# Shaping a minibinder against TsaE

The target is TsaE from a Poribacteria bacterium, a protein involved in making the tRNA modification threonylcarbamoyladenosine.

Target sequence: MRVVQSQSEKKQMENRNESFKTENPEDTQALGEKLGKTLKQGDVIALIGDLGTGKTCLTQGIARGVGIASGEVVNSPSYILINEYNGTVPIYHIDLYRLENSEEIAELGLSEYVEGDGICIIEWAERMADALPDTCIKIHITLAGANTLHSDGEVSESILDSPEDENIRHIEIQYPISR

Starting binder, 69 residues: MLDFEAFERLRDAPGASDLLLKFLRYLRIDPDSQNIQFSPPPADASPEERRELFRAFRRFRRARRRARR

Modelled complex:
Amino acid sequence: MRVVQSQSEKKQMENRNESFKTENPEDTQALGEKLGKTLKQGDVIALIGDLGTGKTCLTQGIARGVGIASGEVVNSPSYILINEYNGTVPIYHIDLYRLENSEEIAELGLSEYVEGDGICIIEWAERMADALPDTCIKIHITLAGANTLHSDGEVSESILDSPEDENIRHIEIQYPISR
Amino acid sequence: MLDFEAFERLRDAPGASDLLLKFLRYLRIDPDSQNIQFSPPPADASPEERRELFRAFRRFRRARRRARR
Repeated sequence: MRVVQSQSEKKQMENRNESFKTENPEDTQALGEKLGKTLKQGDVIALIGDLGTGKTCLTQGIARGVGIASGEVVNSPSYILINEYNGTVPIYHIDLYRLENSEEIAELGLSEYVEGDGICIIEWAERMADALPDTCIKIHITLAGANTLHSDGEVSESILDSPEDENIRHIEIQYPISR
Repeated sequence: MLDFEAFERLRDAPGASDLLLKFLRYLRIDPDSQNIQFSPPPADASPEERRELFRAFRRFRRARRRARR
């Protein structure tokens, strides 16, 4: 059954959107690597998705694409707040999962990362939404079989029930207007 | 080695010894890669203590950037 093609009409929203389906962690990492190869110093990536959707997996791919040092593995146990990695350029990985208080987030001085000289990847970025620059790349990751909220505000049902579908991710990348 | 120069500047700040010891519990520096991990203080720490640790991390980060230039 084919749903009506929805136009992304959010009132002069000029953002370019790309949508992907990945079927396993390796596909998610490969997508991240492809994206990472297009990034430049100063880029900010905002990852938005529930626990277990693969934000860290995507981050691992992005870091490889940017040029993280060989042999480094990006890990983000849910209690690590900030990772700084050396690569072709500095790579800043920030995970806001454990911080809910906006005043505490402000005390971290994350503007130094976001406006800094590296590539900044932020998991749970909705917790600092007001502090994200308009130039950030926003990535929404959802599971198959969950209600999917599209960037235009519409909700669609996931229809897949097979056990293999538990590995399927829907990934939407929203590029800023100036990109 | 480790980028201990940035670390030592934090250690040498006046009145920092207790804060430094607490801060070290949340900071890890990989000696080979010089990668940094910072963990959030526990949720049951006082708000004031959490803010002090966040400020200590910012000072550490600024000192490290200066030392690397």

The target's site includes a strand running from L81 to Y85, nearby loops, and a helical surface bearing E104, E107, L108, E112 and Y113. The binder meets it with its second strand and third helix. Residues numbered above 69 are always the target's, and the others named here are the binder's.

All structures and effects below come from computation, not from experiment. Each step is compared with the baseline, the best design so far.

## 1. I36V + S39L

On the binder's strand, I36 pairs its backbone with target E84 and packs against it, while S39 grazes Y79, I80 and L81. The pair of changes is likely beneficial for binding and becomes the baseline. V36 keeps both interactions, and L39 makes only light contact. Nearby, Q37 now packs on I80 and F38 on L108, so the strand may sit more snugly.

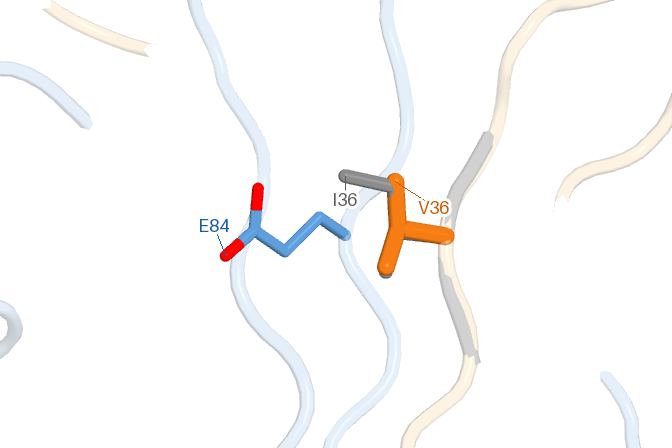
I36V beside target E84, with the old side chain gray, the new one orange and target residues blue. Each close-up shows one of several predicted models, with close polar atoms joined by dashes; some don't hold up in repeat predictions, and the text doesn't count them.

## 2. R51E + R64K + R65Q

All three arginines are helical. R51 forms a salt bridge with target E107, R64 brushes E84, and R65 brushes Y92 and E112. Predicted binding deteriorates sharply, and no reliable complex emerges. Removing positive charge and placing a glutamate near E107 plausibly suits this acidic surface poorly.

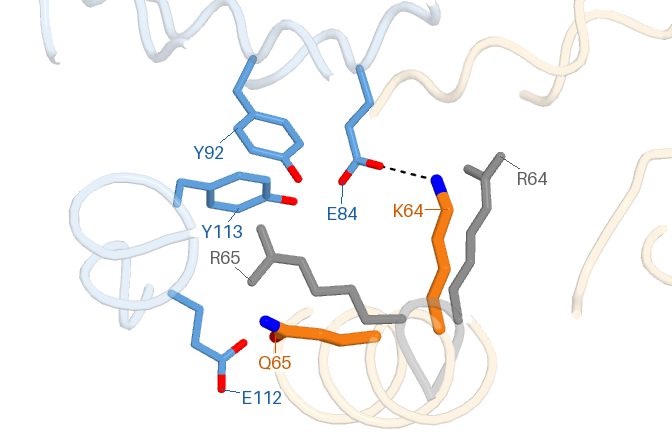
R65Q and R64K with target E84, Y92, E112 and Y113.

## 3. L39A + R55F + R58L

L39 and R55 touch the target only lightly, whereas R58 lies against L108 and G109 and pairs with E112. In this variant, the modelled hold is far weaker, with no well-defined placement. Losing R58's salt bridge is a likely contributor, since leucine can supply packing but no charge.

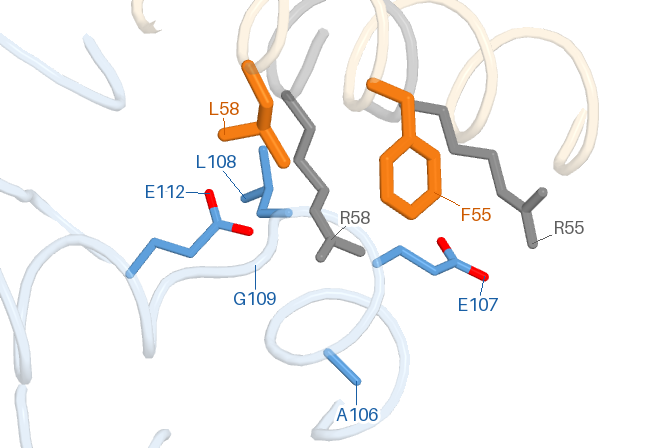
R58L and R55F, laid onto the baseline's pose, with target E107, L108, G109 and E112.

## 4. Q34G + Q37A + F54Y

On the strand, Q34 grazes target N86, and Q37 packs on I80 and hydrogen-bonds to N83. In the helix, F54 rests on L99, E104, E107 and L108. These changes yield a tighter predicted binder, the new baseline.

Y54 keeps most of that packing and adds a hydrogen bond to E104. Tyrosine seems suited to a hydrophobic patch with an acidic rim, although the other changes may share the credit. A37 still touches I80 but gives up N83, and G34 remains peripheral.

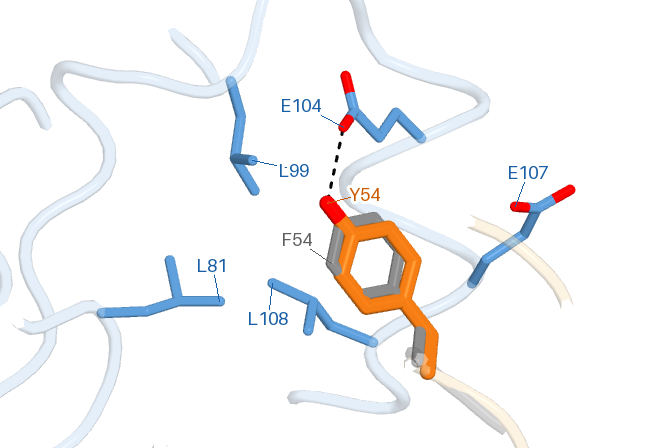
F54Y among target L81, L99, E104, E107 and L108.

## 5. P14V + A43E

Neither of the loop residues P14 and A43 has a steady contact with the target. Carrying both changes, the binder is predicted to bind like the baseline, which stays. V14 makes no lasting contact and E43 only skims target R98, perhaps too lightly to matter.

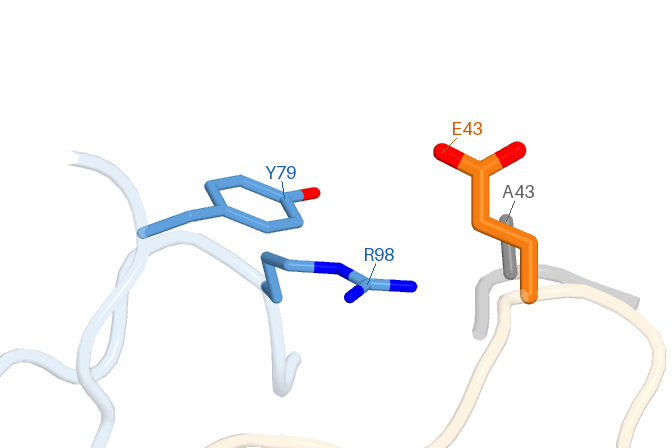
A43E near target Y79 and R98.

## 6. F38L + R58H + R65Q

F38 pairs its backbone with target L81 and I82 and packs on I82 and E84. R58 hydrogen-bonds to E107's backbone and rests on L108, and R65 forms a salt bridge with E112. The complex is expected to be much less tight, and its geometry is uncertain. A smaller side chain at 38 and less charge on the helix may weaken both halves of the interface.

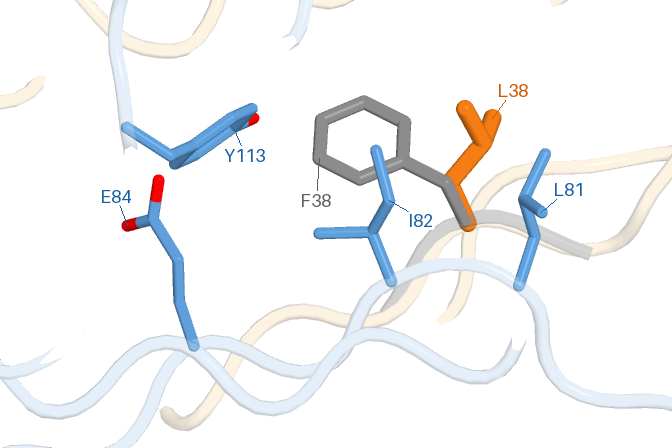
F38L with target L81, I82, E84 and Y113.

## 7. N35T + V36F + R61A

N35 hydrogen-bonds to target E72 and N86, and V36 pairs with E84. R61 bonds to the backbone of L108 and G109, forms a salt bridge with E112 and packs on Y113. This combination is likely detrimental to binding.

F36 adds packing on I82, E84 and Y92. However, T35 trades its hydrogen bonds for one to E84's backbone, and A61 retains only Y113. The extra packing apparently cannot repay the lost polar contacts.

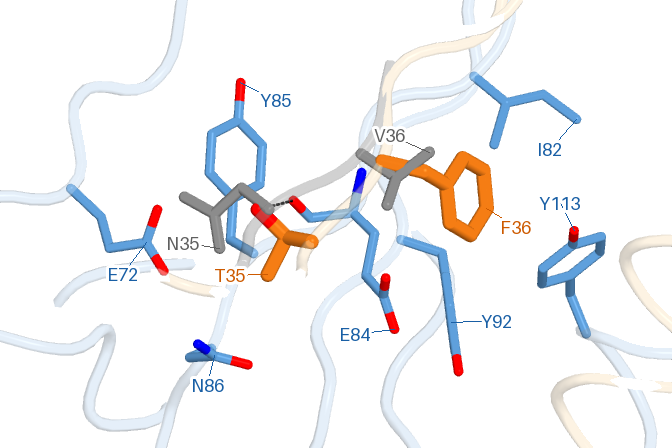
N35T and V36F with target E72, I82, E84, Y85, N86 and Y92.

## 8. N35Q + R51H + R61Q

N35 and R61 hold the contacts just described, and R51 leans on target E107. Computed binding falls steeply, leaving no dependable pose. Glutamine may be too long for N35's hydrogen bonds, and it lacks the charge that R61 offers E112.

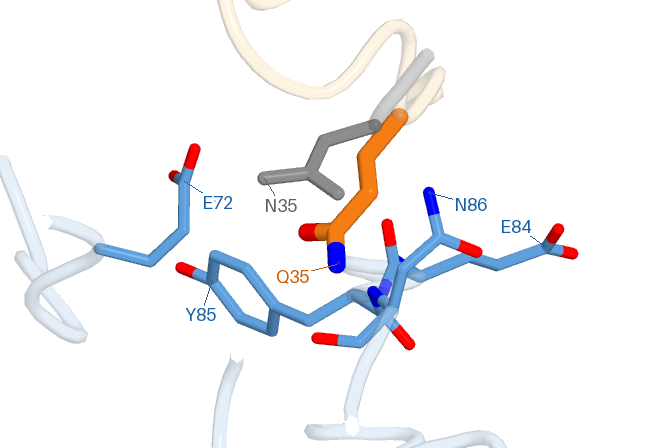
N35Q, laid onto the baseline's pose, with target E72, E84, Y85 and N86.

## 9. P40Y + Y54V + R61D

P40, just beyond the strand, nestles against target Y79, I80, L81 and R98. Y54 bonds to E104, and R61 pairs with E112. The predicted hold is much weaker, and the binder finds no convincing position. Each change is suspect: tyrosine may crowd the loop, valine removes the ring and hydroxyl, and aspartate should repel E112.

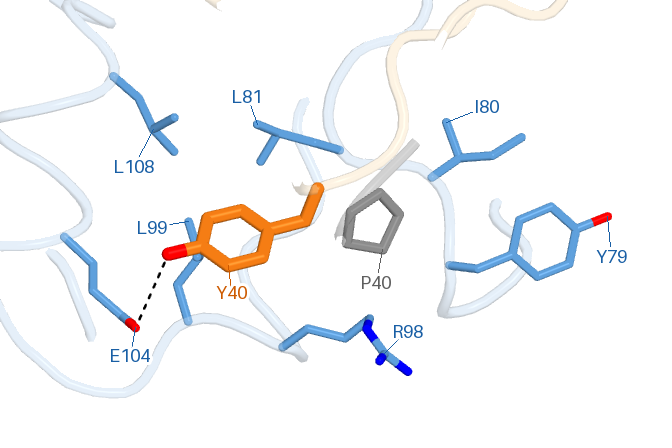
P40Y with target Y79, I80, L81 and R98.

## 10. P40V + R61T + R64N

P40 and R61 start as in the previous step, and R64 forms a salt bridge with target E84. The changes yield a far looser binder in the model.

Unlike proline, V40 has a backbone NH, and it gains a backbone hydrogen bond with Y79, though its packing shrinks to L81. T61 touches E84 instead of the E112 region, N64 loses contact, and F38 loses its packing. These losses probably outweigh the gains.

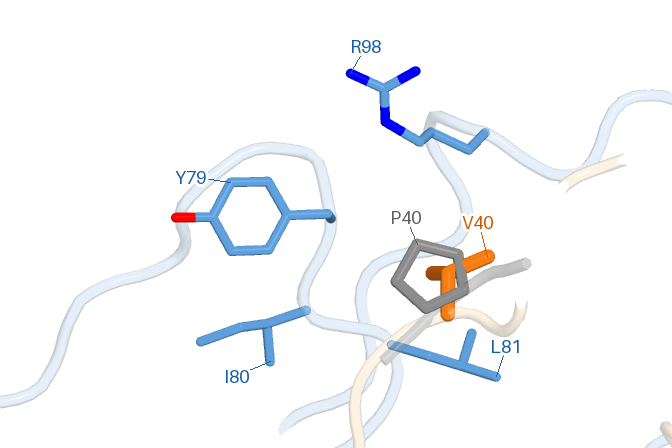
P40V with target Y79, I80, L81 and R98.

## 11. R50Y + Y54L + R65Y

R50 and Y54 both engage target E104, while R65 pairs with E112. Carrying these changes, the binder is predicted to bind much worse, with no trustworthy complex. The likely cost is the removal of charged and hydrogen-bonding partners for those glutamates.

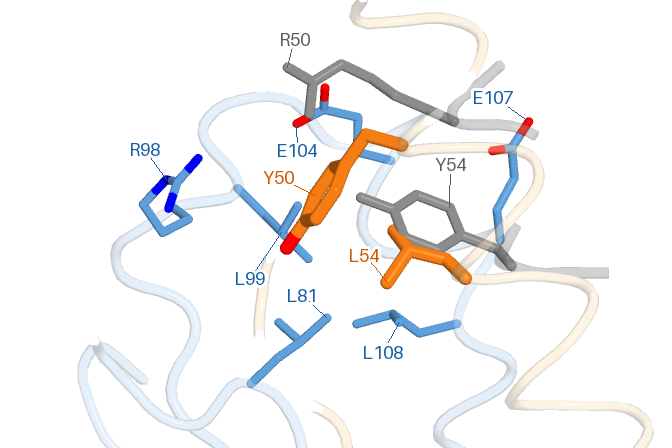
Y54L and R50Y with target R98, L99, E104, E107 and L108.

## 12. V36A + A37L

V36 pairs with target E84, and A37 packs on I80. The modelled complex is far less tight than the baseline. Local contacts do not explain this, since A36 keeps the pairing and L37 touches both I80 and N83. Farther away, Y54 loses its bond to E104 and R58 its packing on L108, suggesting that the helix shifts.

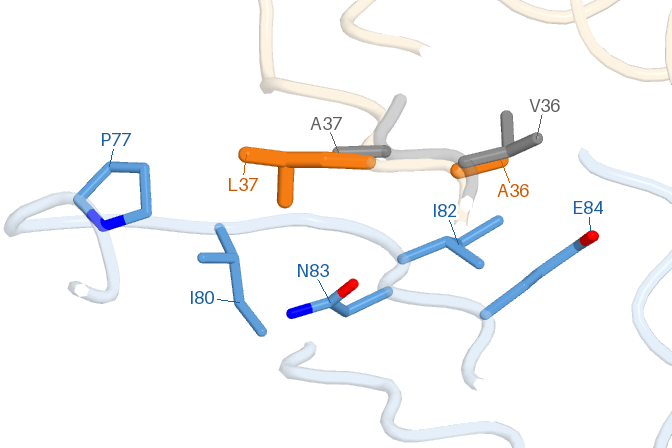
A37L and V36A with target I80, I82, N83 and E84.

## 13. F23A + Y26R + P40A

F23 and Y26, in the second helix, have no steady target contact, while P40 sits against Y79, I80, L81 and R98. This set is likely beneficial for binding and becomes the baseline.

A23 and R26 stay clear of the target. A40 forms a backbone hydrogen bond with Y79 and packs on Y79 and L81, while Y54 also reaches L81. Extended strand pairing may help, but V40 made that bond too, so it does not guarantee a gain.

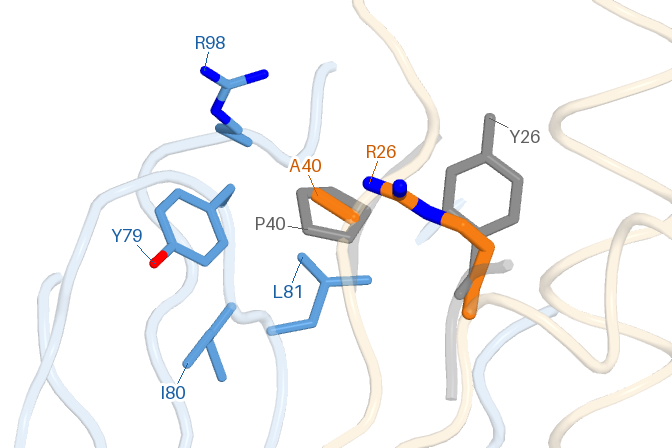
P40A and Y26R, with target Y79, I80, L81 and R98.

## 14. S33Q + Y54F + R64Y

The backbone of loop residue S33 bonds to target N86, Y54 bonds to E104, and R64 pairs with E84. Predicted binding deteriorates greatly. Q33 and Y64 make no steady contact, and N35 loses its bonds to E72 and the backbone of N86. F54 keeps most of the packing but cannot hydrogen-bond. The accumulated polar losses are the probable cause.

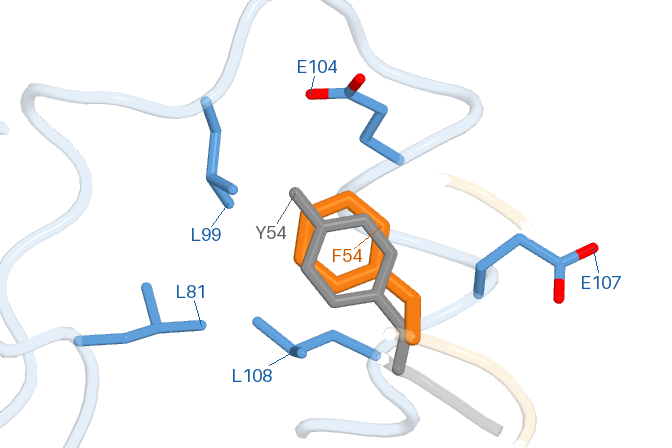
Y54F among target L81, L99, E104, E107 and L108.

## 15. F38Y + P41D + R58K

F38 packs on target I82 and E84, P41 grazes L81 and R98, and R58 lies along E107, L108 and G109. The computed hold is far weaker, with no settled pose. The hydroxyl at 38 may not fit, or lysine may poorly mimic arginine's broad, flat tip, but the three changes cannot be separated.

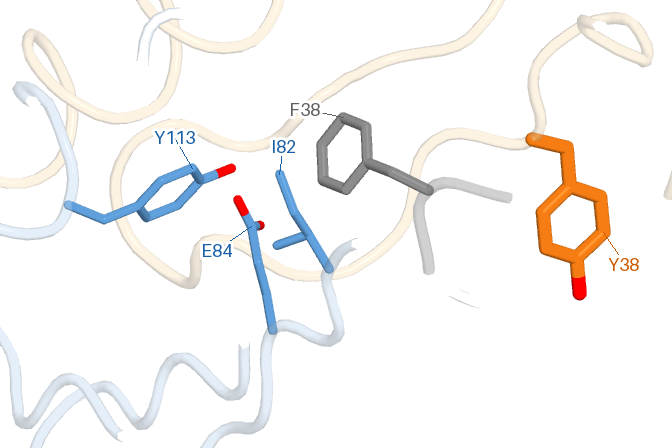
F38Y, laid onto the baseline's pose, with target I82, E84 and Y113.

## 16. G34P + R51L + R61M

G34 and R51 lightly touch target N86 and E107, respectively, while R61 engages L108, E112 and Y113. The changes yield a much looser predicted binder that cannot be placed reliably. Methionine lacks R61's charge and hydrogen-bond donors, and proline may distort the start of the strand.

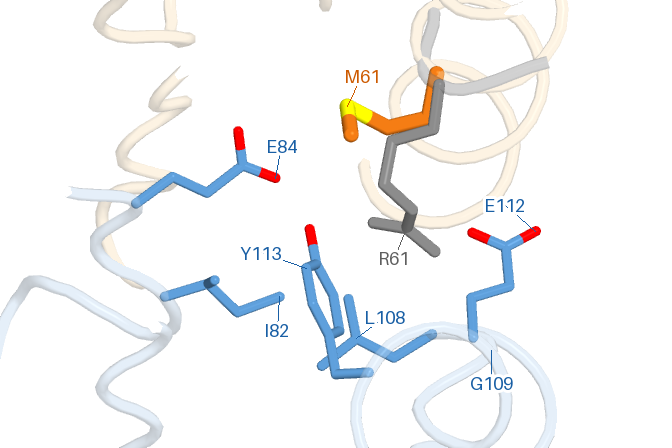
R61M, laid onto the baseline's pose, with target L108, G109, E112 and Y113.

## 17. D18P + L39G + Y54F

D18, in the second helix, has no steady target contact. L39 packs on I80, and Y54 bonds to E104. Carrying this set, the binder is expected to bind far worse.

F54 preserves the packing but again lacks the hydrogen bond, and G39 only skims the target. Proline in a helix and glycine in a strand may also destabilize the binder. New salt bridges from R58 and R62 to E112 evidently do not compensate.

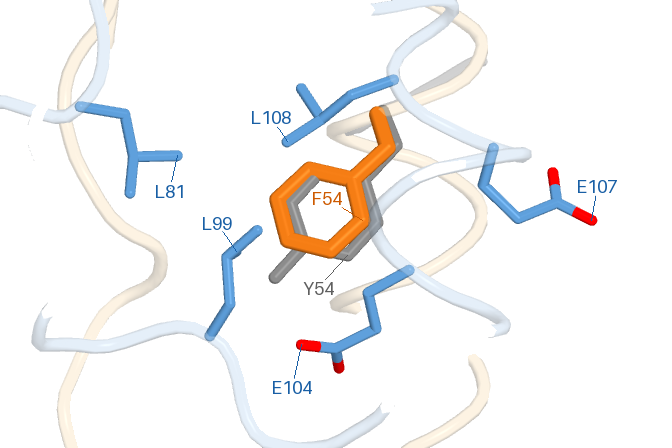
Y54F with target L81, L99, E104, E107 and L108.

## 18. M1G + D3A + A43E

M1 and D3, at the N-terminus, and the loop residue A43 all lack steady target contacts. The complex is predicted to be tighter, and these changes are kept.

G1 and A3 remain off the interface, while E43 packs on target R98 and forms a salt bridge with it. That charge match is a plausible reason. Yet A43E accompanied no gain in step 5, so the intervening changes or those at the N-terminus may matter.

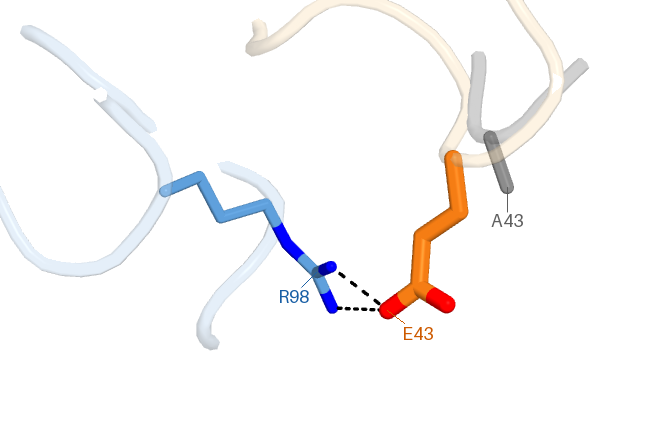
A43E beside target R98.

## What this target wants

The best design combines steps 1, 4, 13 and 18. It has a confidently modelled interface and is predicted to bind far better than the start.

Final binder: GLAFEAFERLRDAPGASDLLLKALRRLRIDPDSGNVAFLAPPEDASPEERRELYRAFRRFRRARRRARR

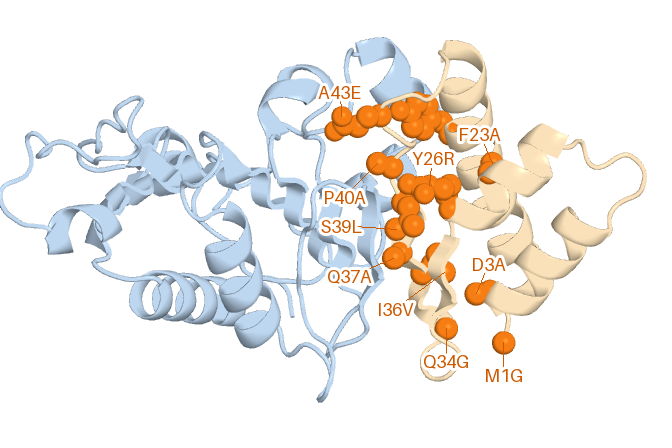
The final complex, with the target pale blue, the binder pale orange and side chains that differ from the start as orange spheres.

The predictions favor a binder strand whose backbone pairs with target Y79, L81, I82 and E84 through positions 40, 38 and 36. Its favored side chains are asparagine at 35 for E72, valine at 36, phenylalanine at 38 against I82, leucine at 39, and small alanines at 37 and 40. Beyond the strand, glutamate at 43 complements R98.

On the helix, they favor tyrosine at 54, packing on L99 and L108 while bonding to E104. Around it, arginines serve the acidic surface: R50 reaches E100 and E104, R58 the backbone of E107, R61 and R65 reach E112, and R64 reaches E84.

They disfavor replacing those arginines, removing the hydroxyl at 54, and trading polar contacts for bulk alone. Because every step combines changes, these preferences are inferences from patterns rather than isolated effects.